The target is an HPr domain-containing protein from Oscillospiraceae: MIQKTFTLHSQYGFHLRPAQVMVETMTPFASDIHIQTGNDSEADAKSLLGLMSLGLADRQSVQVEISGSDEAEAMSAMEQLFQTNFGE

The starting antibody Fv, numbered sequentially along each chain, is: VH: QVQLVQSGAEVKKPGSSVKVSCKASGGTFVVDSISWVRQAPGQGLEYLGWIEALFDITKYNEKFKGRVTITADKSTSTAYMELSSLRSEDTAVYYCARDAVDPETLTILQYWGQGTMVTVSS VL: DVVMTQSPLSLPVTLGQPASISCRSSQSLVSGRGITYLYWFQQRPGQSPRRLIYKVSNRDSGVPDRFSGSGSGTDFTLKISRVEAEDVGVYYCMQDIQLIWTFGQGTKLEIK

The two are predicted to dock like this:
Amino acid sequence: MIQKTFTLHSQYGFHLRPAQVMVETMTPFASDIHIQTGNDSEADAKSLLGLMSLGLADRQSVQVEISGSDEAEAMSAMEQLFQTNFGE
Amino acid sequence: QVQLVQSGAEVKKPGSSVKVSCKASGGTFVVDSISWVRQAPGQGLEYLGWIEALFDITKYNEKFKGRVTITADKSTSTAYMELSSLRSEDTAVYYCARDAVDPETLTILQYWGQGTMVTVSS
Amino acid sequence: DVVMTQSPLSLPVTLGQPASISCRSSQSLVSGRGITYLYWFQQRPGQSPRRLIYKVSNRDSGVPDRFSGSGSGTDFTLKISRVEAEDVGVYYCMQDIQLIWTFGQGTKLEIK
């Protein structure tokens, strides 16, 4: 299990486009990937409905927890998503 | 069956404003991304702007900035587009379009309203 | 602004024959994540626009497999393998890489 904290930099919040990018990027990994906010809200990074329900805003910090056989590769992909602001 | 139903046709004088509504019916949408597009008679498609209703955040085509206001009322699943300082060249059919997750297929579908004719005549 | 340019603007086609529509963008439509934000729309006479293709080559639900999209970077193509009478209408390419949509001028497909 690997944990890391990220800060979202998205002028429009975590709207449909970045949420879809996360789901598409993370779904091929076998690992369980969870995103948790400081409000005790949690979502599966492979669930579009779950991600949108978090209501993630610009400059919000989130904790990502990844557990599985490919957890290192999945975390590396997650890091790139936040570094590139989900291609925005 | 999910539908986007827009308000009825309007005839307006130059210098006035028009507010067009777009209501989702027949389902629950997780995503409230609503876009507005217009089409003048015999012309192509022109984008007005977009709203993300969850955060009430908008982005407008700069050609219309200052004249277009897009809002949403999540409790009624209704989006609004208001265009002010109307001119004759604003005569067009105005469409709303909405991205939503299809609960049956879990895919993102795009739905369009039927269009609202706005005629600006002096 | 990203300018989308279609060719041809008028496309008369014999029933059952293929059709091809070209679209060029004034700048790359590829995001930092490698996603290409290019779409194709159909507008039948008297109807609202309908999205046919998203992200270059993916058909929307209910779109016949005779429609296909291809291309990369700035050059894109919509093909109809065998034109049917119901395909009459105007076809638009569209991009939304920075969330503001811009459309091509439209290609009017007619049966000759």

All structures and effects on binding described here are computed estimates that have not been tested by experiment.

The first design makes the edit H:F55Q and is predicted to bind about as tightly as the start. (H: and L: mark the antibody's heavy and light chains; target residues have no prefix.) In CDR-H2, phenylalanine rests against target G13, G55, L56 and A57, whereas glutamine hydrogen-bonds to the backbone of F14 and M52. The new bonds may offset packing lost here and nearby. The start remains the template, the design on which edits are made.

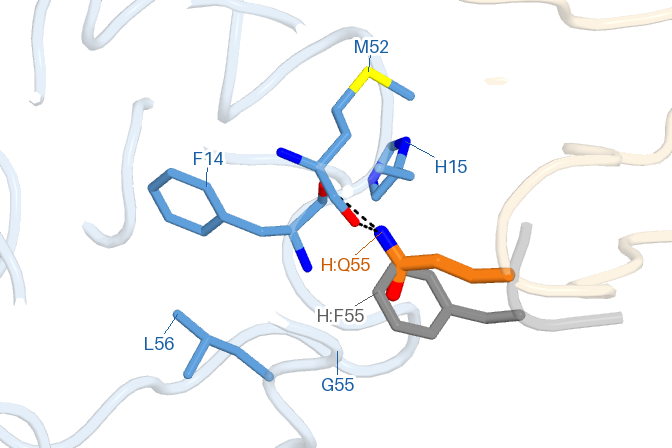
H:F55Q near target F14, M52 and G55, with the old binder laid onto the new pose, the old side chain gray, the new one orange and target residues blue. These views use one predicted model apiece and draw its polar contacts as dashes; the discussion ignores those that don't recur across predictions.

L:Y37E, in CDR-L1, is expected to reduce affinity sharply. The tyrosine lies against target R17. Glutamate might seem a natural partner for arginine, but this variant cannot be placed reliably on the target, so its contacts are unknown. The template keeps tyrosine.

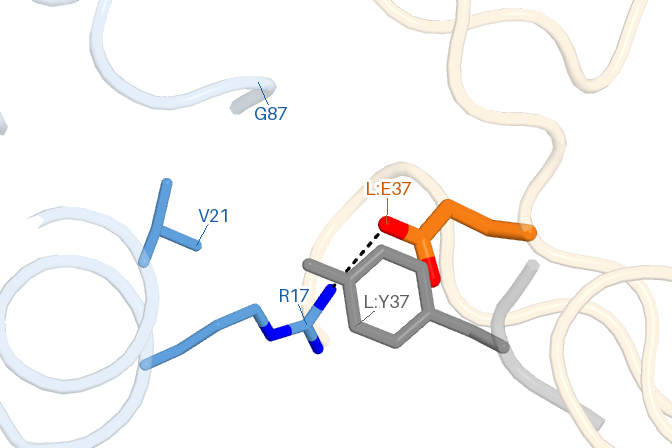
L:Y37E with target R17, V21 and G87.

H:W50Y is predicted to be helpful and enters the template. Tryptophan in this CDR-H2 position contacts target Y12 and H15, while tyrosine only grazes H15. Nearby, H:E52 gains hydrogen bonds to H15 and the backbone of L16, which may outweigh the packing lost here and in CDR-H3.

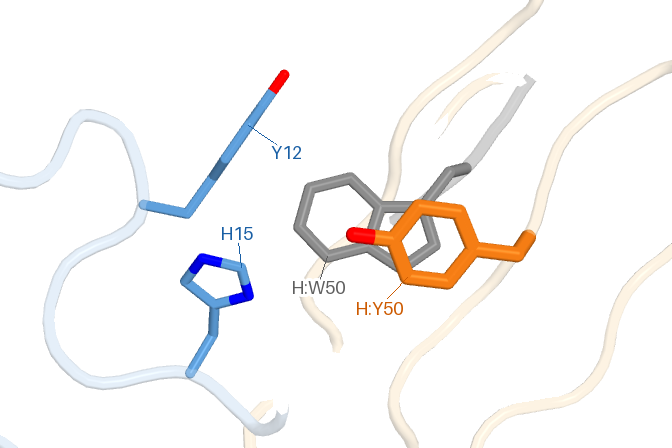
H:W50Y beside target Y12 and H15.

With L:Y37Q, the design is far inferior by the score and is set aside. Again, no dependable model of the complex emerges. Since neither a charged nor a neutral polar side chain replaces tyrosine, its flat ring against target R17 is probably what matters.

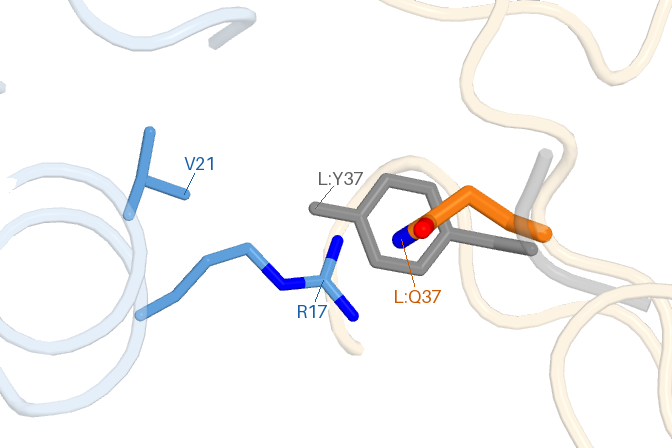
L:Y37Q laid onto the earlier design's pose, with target R17 and V21.

L:R33V, in CDR-L1, is expected to enhance affinity greatly and is carried forward. Arginine contacts target L81, F86 and G87; valine keeps the last two and trades L81 for V21. This largely nonpolar patch plausibly suits a compact hydrophobic group better than a long, charged one that is costly to pull out of water.

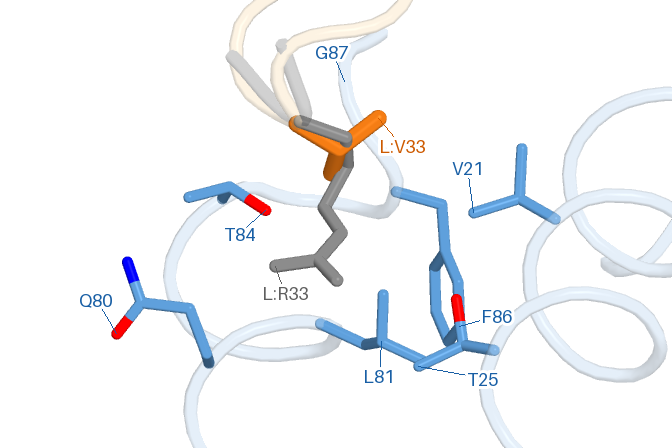
L:R33V among target V21, L81, F86 and G87.

H:F55L is predicted to be harmless but no improvement, so the template stands. Phenylalanine now contacts only target G55, and leucine merely brushes H15 and M52. Neither seems to contribute much in this setting.

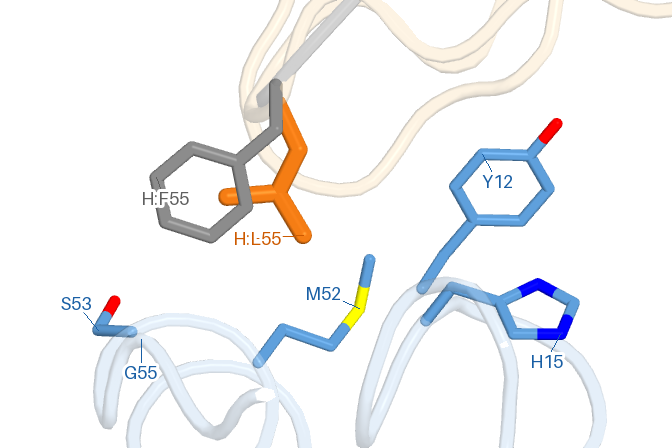
H:F55L with target H15, M52 and G55.

The design with H:L106N is predicted to bind more tightly and becomes the template. In CDR-H3, leucine scarcely reaches target V23, whereas asparagine hydrogen-bonds to the backbone of K46 and L48. An underused hydrophobic group thus gives way to an amide that probably anchors the loop. Contacts also shift elsewhere, with H:F55 settling against F14, H15 and M52.

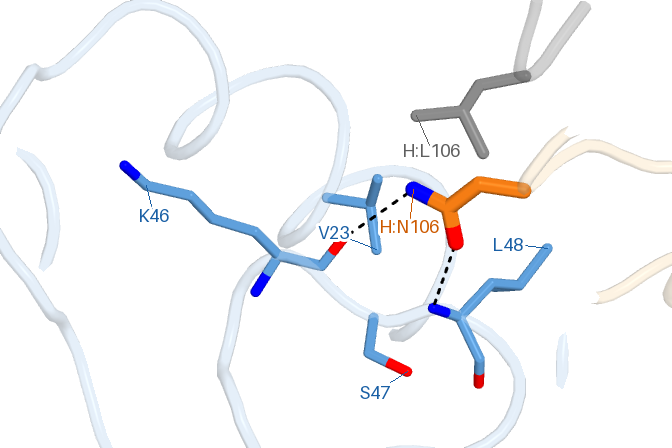
H:L106N near target V23, K46 and L48.

L:D96R, in CDR-L3, is expected to hurt severely and is dropped. Aspartate forms a salt bridge with target R17. The backbone hydrogen bond survives the edit, but the side chain now places a positive charge beside R17, presumably turning attraction into repulsion.

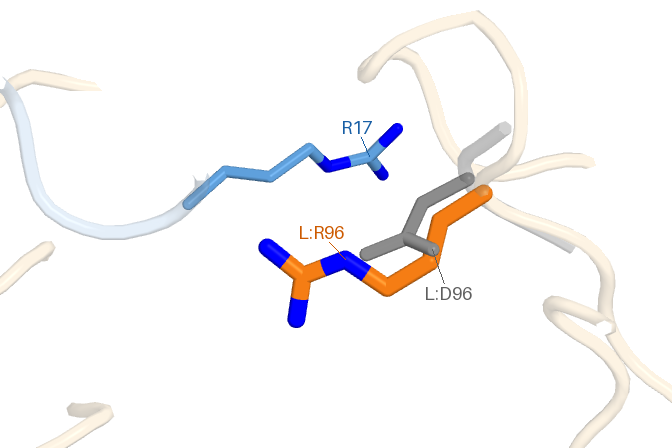
L:D96R beside target R17.

H:F55L, made on the current template, leaves predicted affinity about the same and is not adopted. The ring's contacts with target F14, H15 and M52 give way to a leucine contact with G55. Meanwhile H:E52 loses its hydrogen bond to H15 but gains packing with L16. The two arrangements appear roughly equivalent.

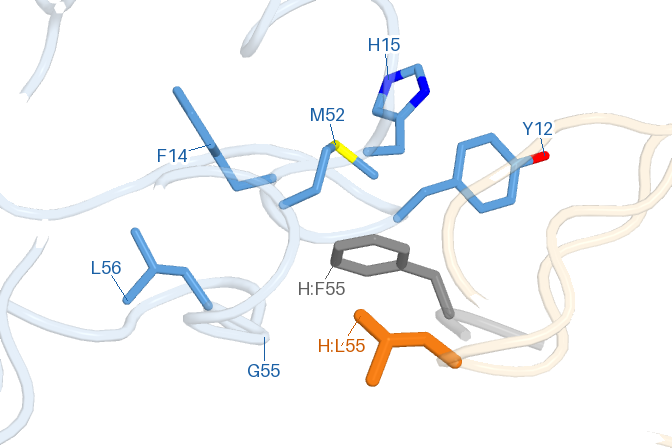
H:F55L among target F14, H15, M52 and G55.

H:E52M is predicted to be neutral, and the template retains glutamate. Methionine still lies against target H15 but gives up the hydrogen bonds to H15 and the L16 backbone, and H:F55 loses packing too. The contacts do not explain why this costs so little, which cautions against treating those bonds as essential.

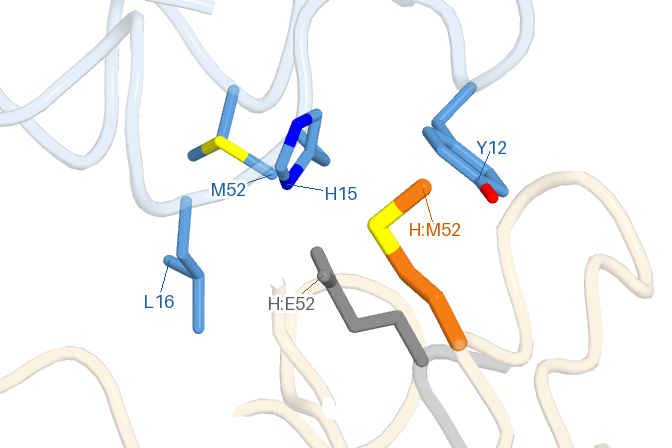
H:E52M with target H15 and L16.

The combination H:Y50W + H:F55L + H:P103E + L:I97K is superior by the score, and all four edits enter the template. The restored tryptophan contacts target Y12, where tyrosine only skimmed H15. At H:55, contact moves from F14, H15 and M52 to G55 and A57. H:E103 meets L49 as proline did, and L:K97 preserves the backbone hydrogen bond to R17. No single edit can take the credit, and the earlier advantage of tyrosine at H:50 may depend on its surroundings.

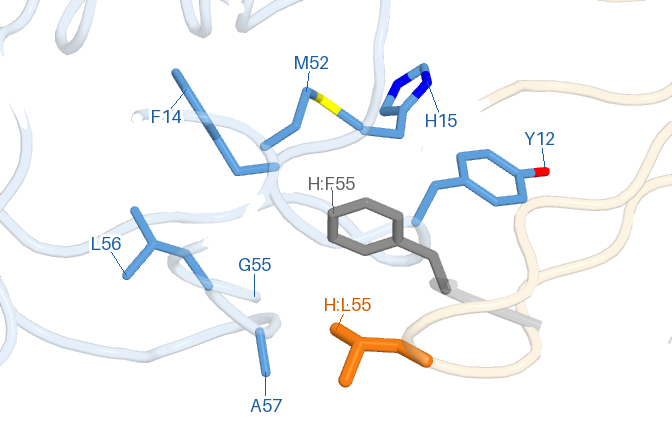
H:F55L with target F14, H15, M52, G55 and A57.

H:L55G + H:I57F + H:T58S + H:V101Y is predicted to be very harmful, leaving the template unchanged. Glycine gives up leucine's hold on target G55 and A57. H:F57 reaches H15 as well as Y12, H:58 stays marginal, and H:Y101 meets L48 and L49 as valine did. Elsewhere, H:K59 loses its hydrogen bond and packing with Y12, and H:E103 leaves L49. These losses may account for the decline, but the edits cannot be judged separately.

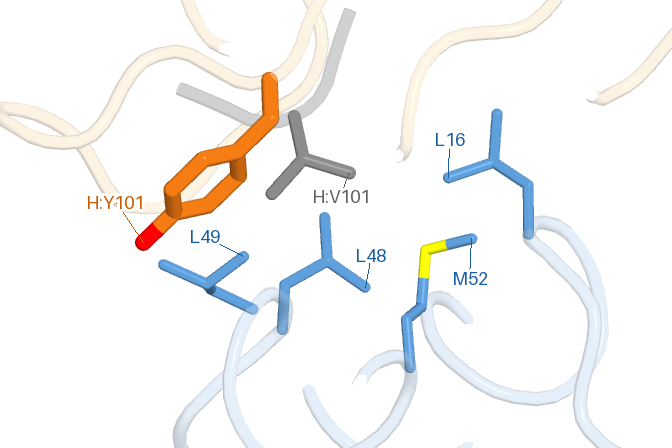
H:V101Y among target L16, L48, L49 and M52.

A design carrying H:I57N + H:V101E + L:D96E + L:L99I is predicted to bind far more weakly and is discarded. In the template, H:I57 contacts target Y12, H:V101 meets L48 and L49, L:D96 pairs with R17, and L:L99 spans Y12, H15 and R17. The variant's placement is too uncertain to read new contacts. A charge facing two leucines is a plausible liability, though any of the four edits could contribute.

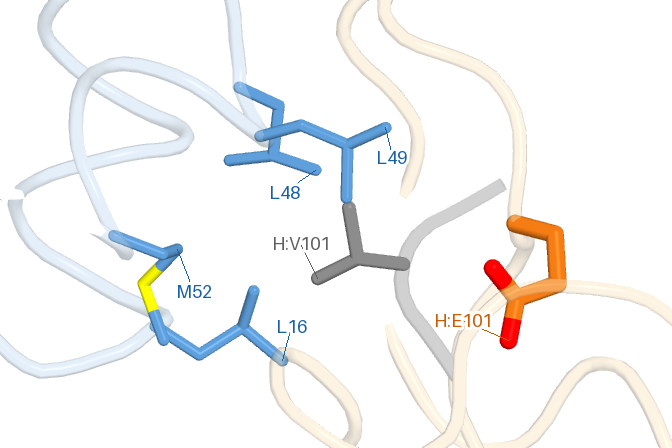
H:V101E with target L16, L48, L49 and M52.

Together, H:W50P + H:K59A + H:T107I + L:I35W are expected to reduce affinity, and none is kept. Proline loses the contact with target Y12, and alanine still touches Y12 but forms no hydrogen bond. H:107 stays at the fringe of L48. L:W35 lies across Q20, V21 and E24, a surface isoleucine hardly reached. The looser grip on Y12 may outweigh that added contact, although no edit is isolated here.

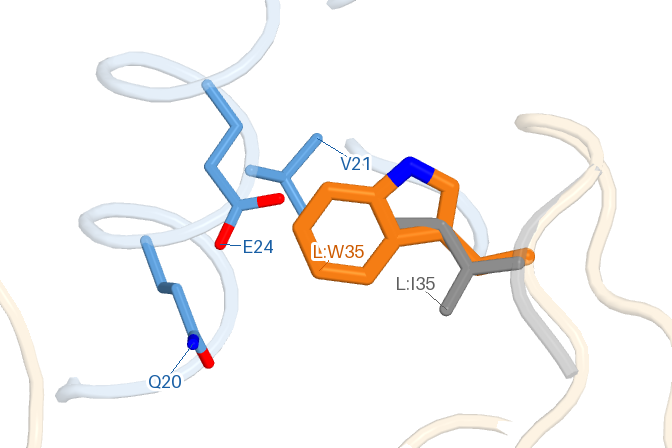
L:I35W beside target Q20, V21 and E24.

L:L99V, in CDR-L3, is expected to hurt, so leucine stays. Leucine reaches target Y12, H15 and R17, while the shorter valine retains only Y12. H:W50 picks up a contact with H15, apparently too little to compensate.

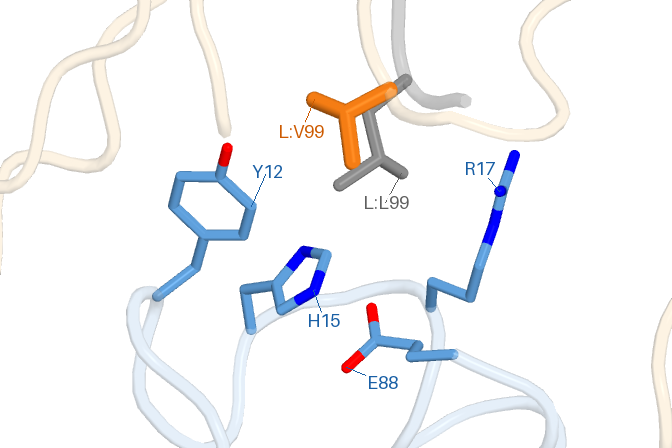
L:L99V near target Y12, H15 and R17.

L:V33I makes no appreciable difference to predicted binding, and the template holds. Isoleucine keeps valine's contacts with target F86 and G87 and adds V21. The patch seems to accept either branched hydrophobic side chain.

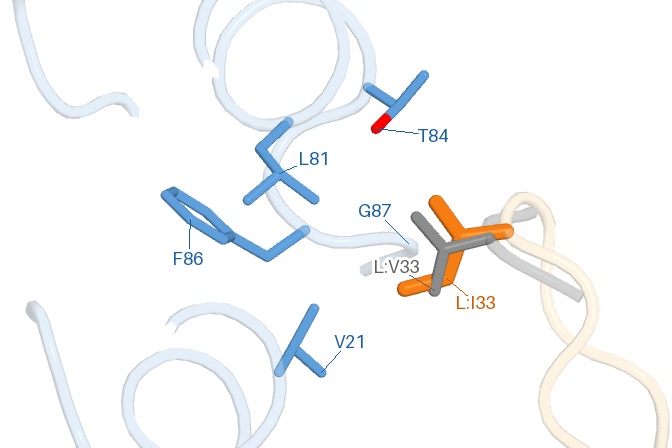
L:V33I among target V21, F86 and G87.

The best design overall differs from the start by H:F55L + H:P103E + H:L106N + L:R33V + L:I97K. Its interface is modeled with confidence, and it is predicted to bind far more tightly than the start: VH: QVQLVQSGAEVKKPGSSVKVSCKASGGTFVVDSISWVRQAPGQGLEYLGWIEALLDITKYNEKFKGRVTITADKSTSTAYMELSSLRSEDTAVYYCARDAVDEETNTILQYWGQGTMVTVSS VL: DVVMTQSPLSLPVTLGQPASISCRSSQSLVSGVGITYLYWFQQRPGQSPRRLIYKVSNRDSGVPDRFSGSGSGTDFTLKISRVEAEDVGVYYCMQDKQLIWTFGQGTKLEIK

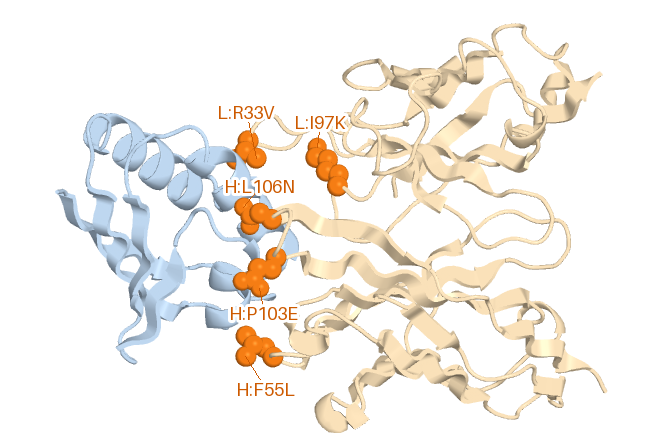
The whole final complex, with the target pale blue, the binder pale orange and side chains that differ from the start as orange spheres.

The predictions favor a binder that surrounds target R17 with an aromatic ring at L:Y37, a negative charge at L:D96 and leucine's reach at L:L99. They also favor valine or isoleucine at L:33, facing F86 and G87, and asparagine at H:106, bonding to the backbone of K46 and L48. With less certainty, since the evidence comes mainly from combined edits, they support an aromatic residue at H:50, keeping H:I57 and H:K59 against Y12, and a small hydrophobic group at H:101 against L48 and L49. H:52 tolerates glutamate or methionine, and H:55 phenylalanine, leucine or glutamine. The clearest things to avoid are arginine at L:96 or L:33, glutamate or glutamine at L:37, and shortening L:99 to valine.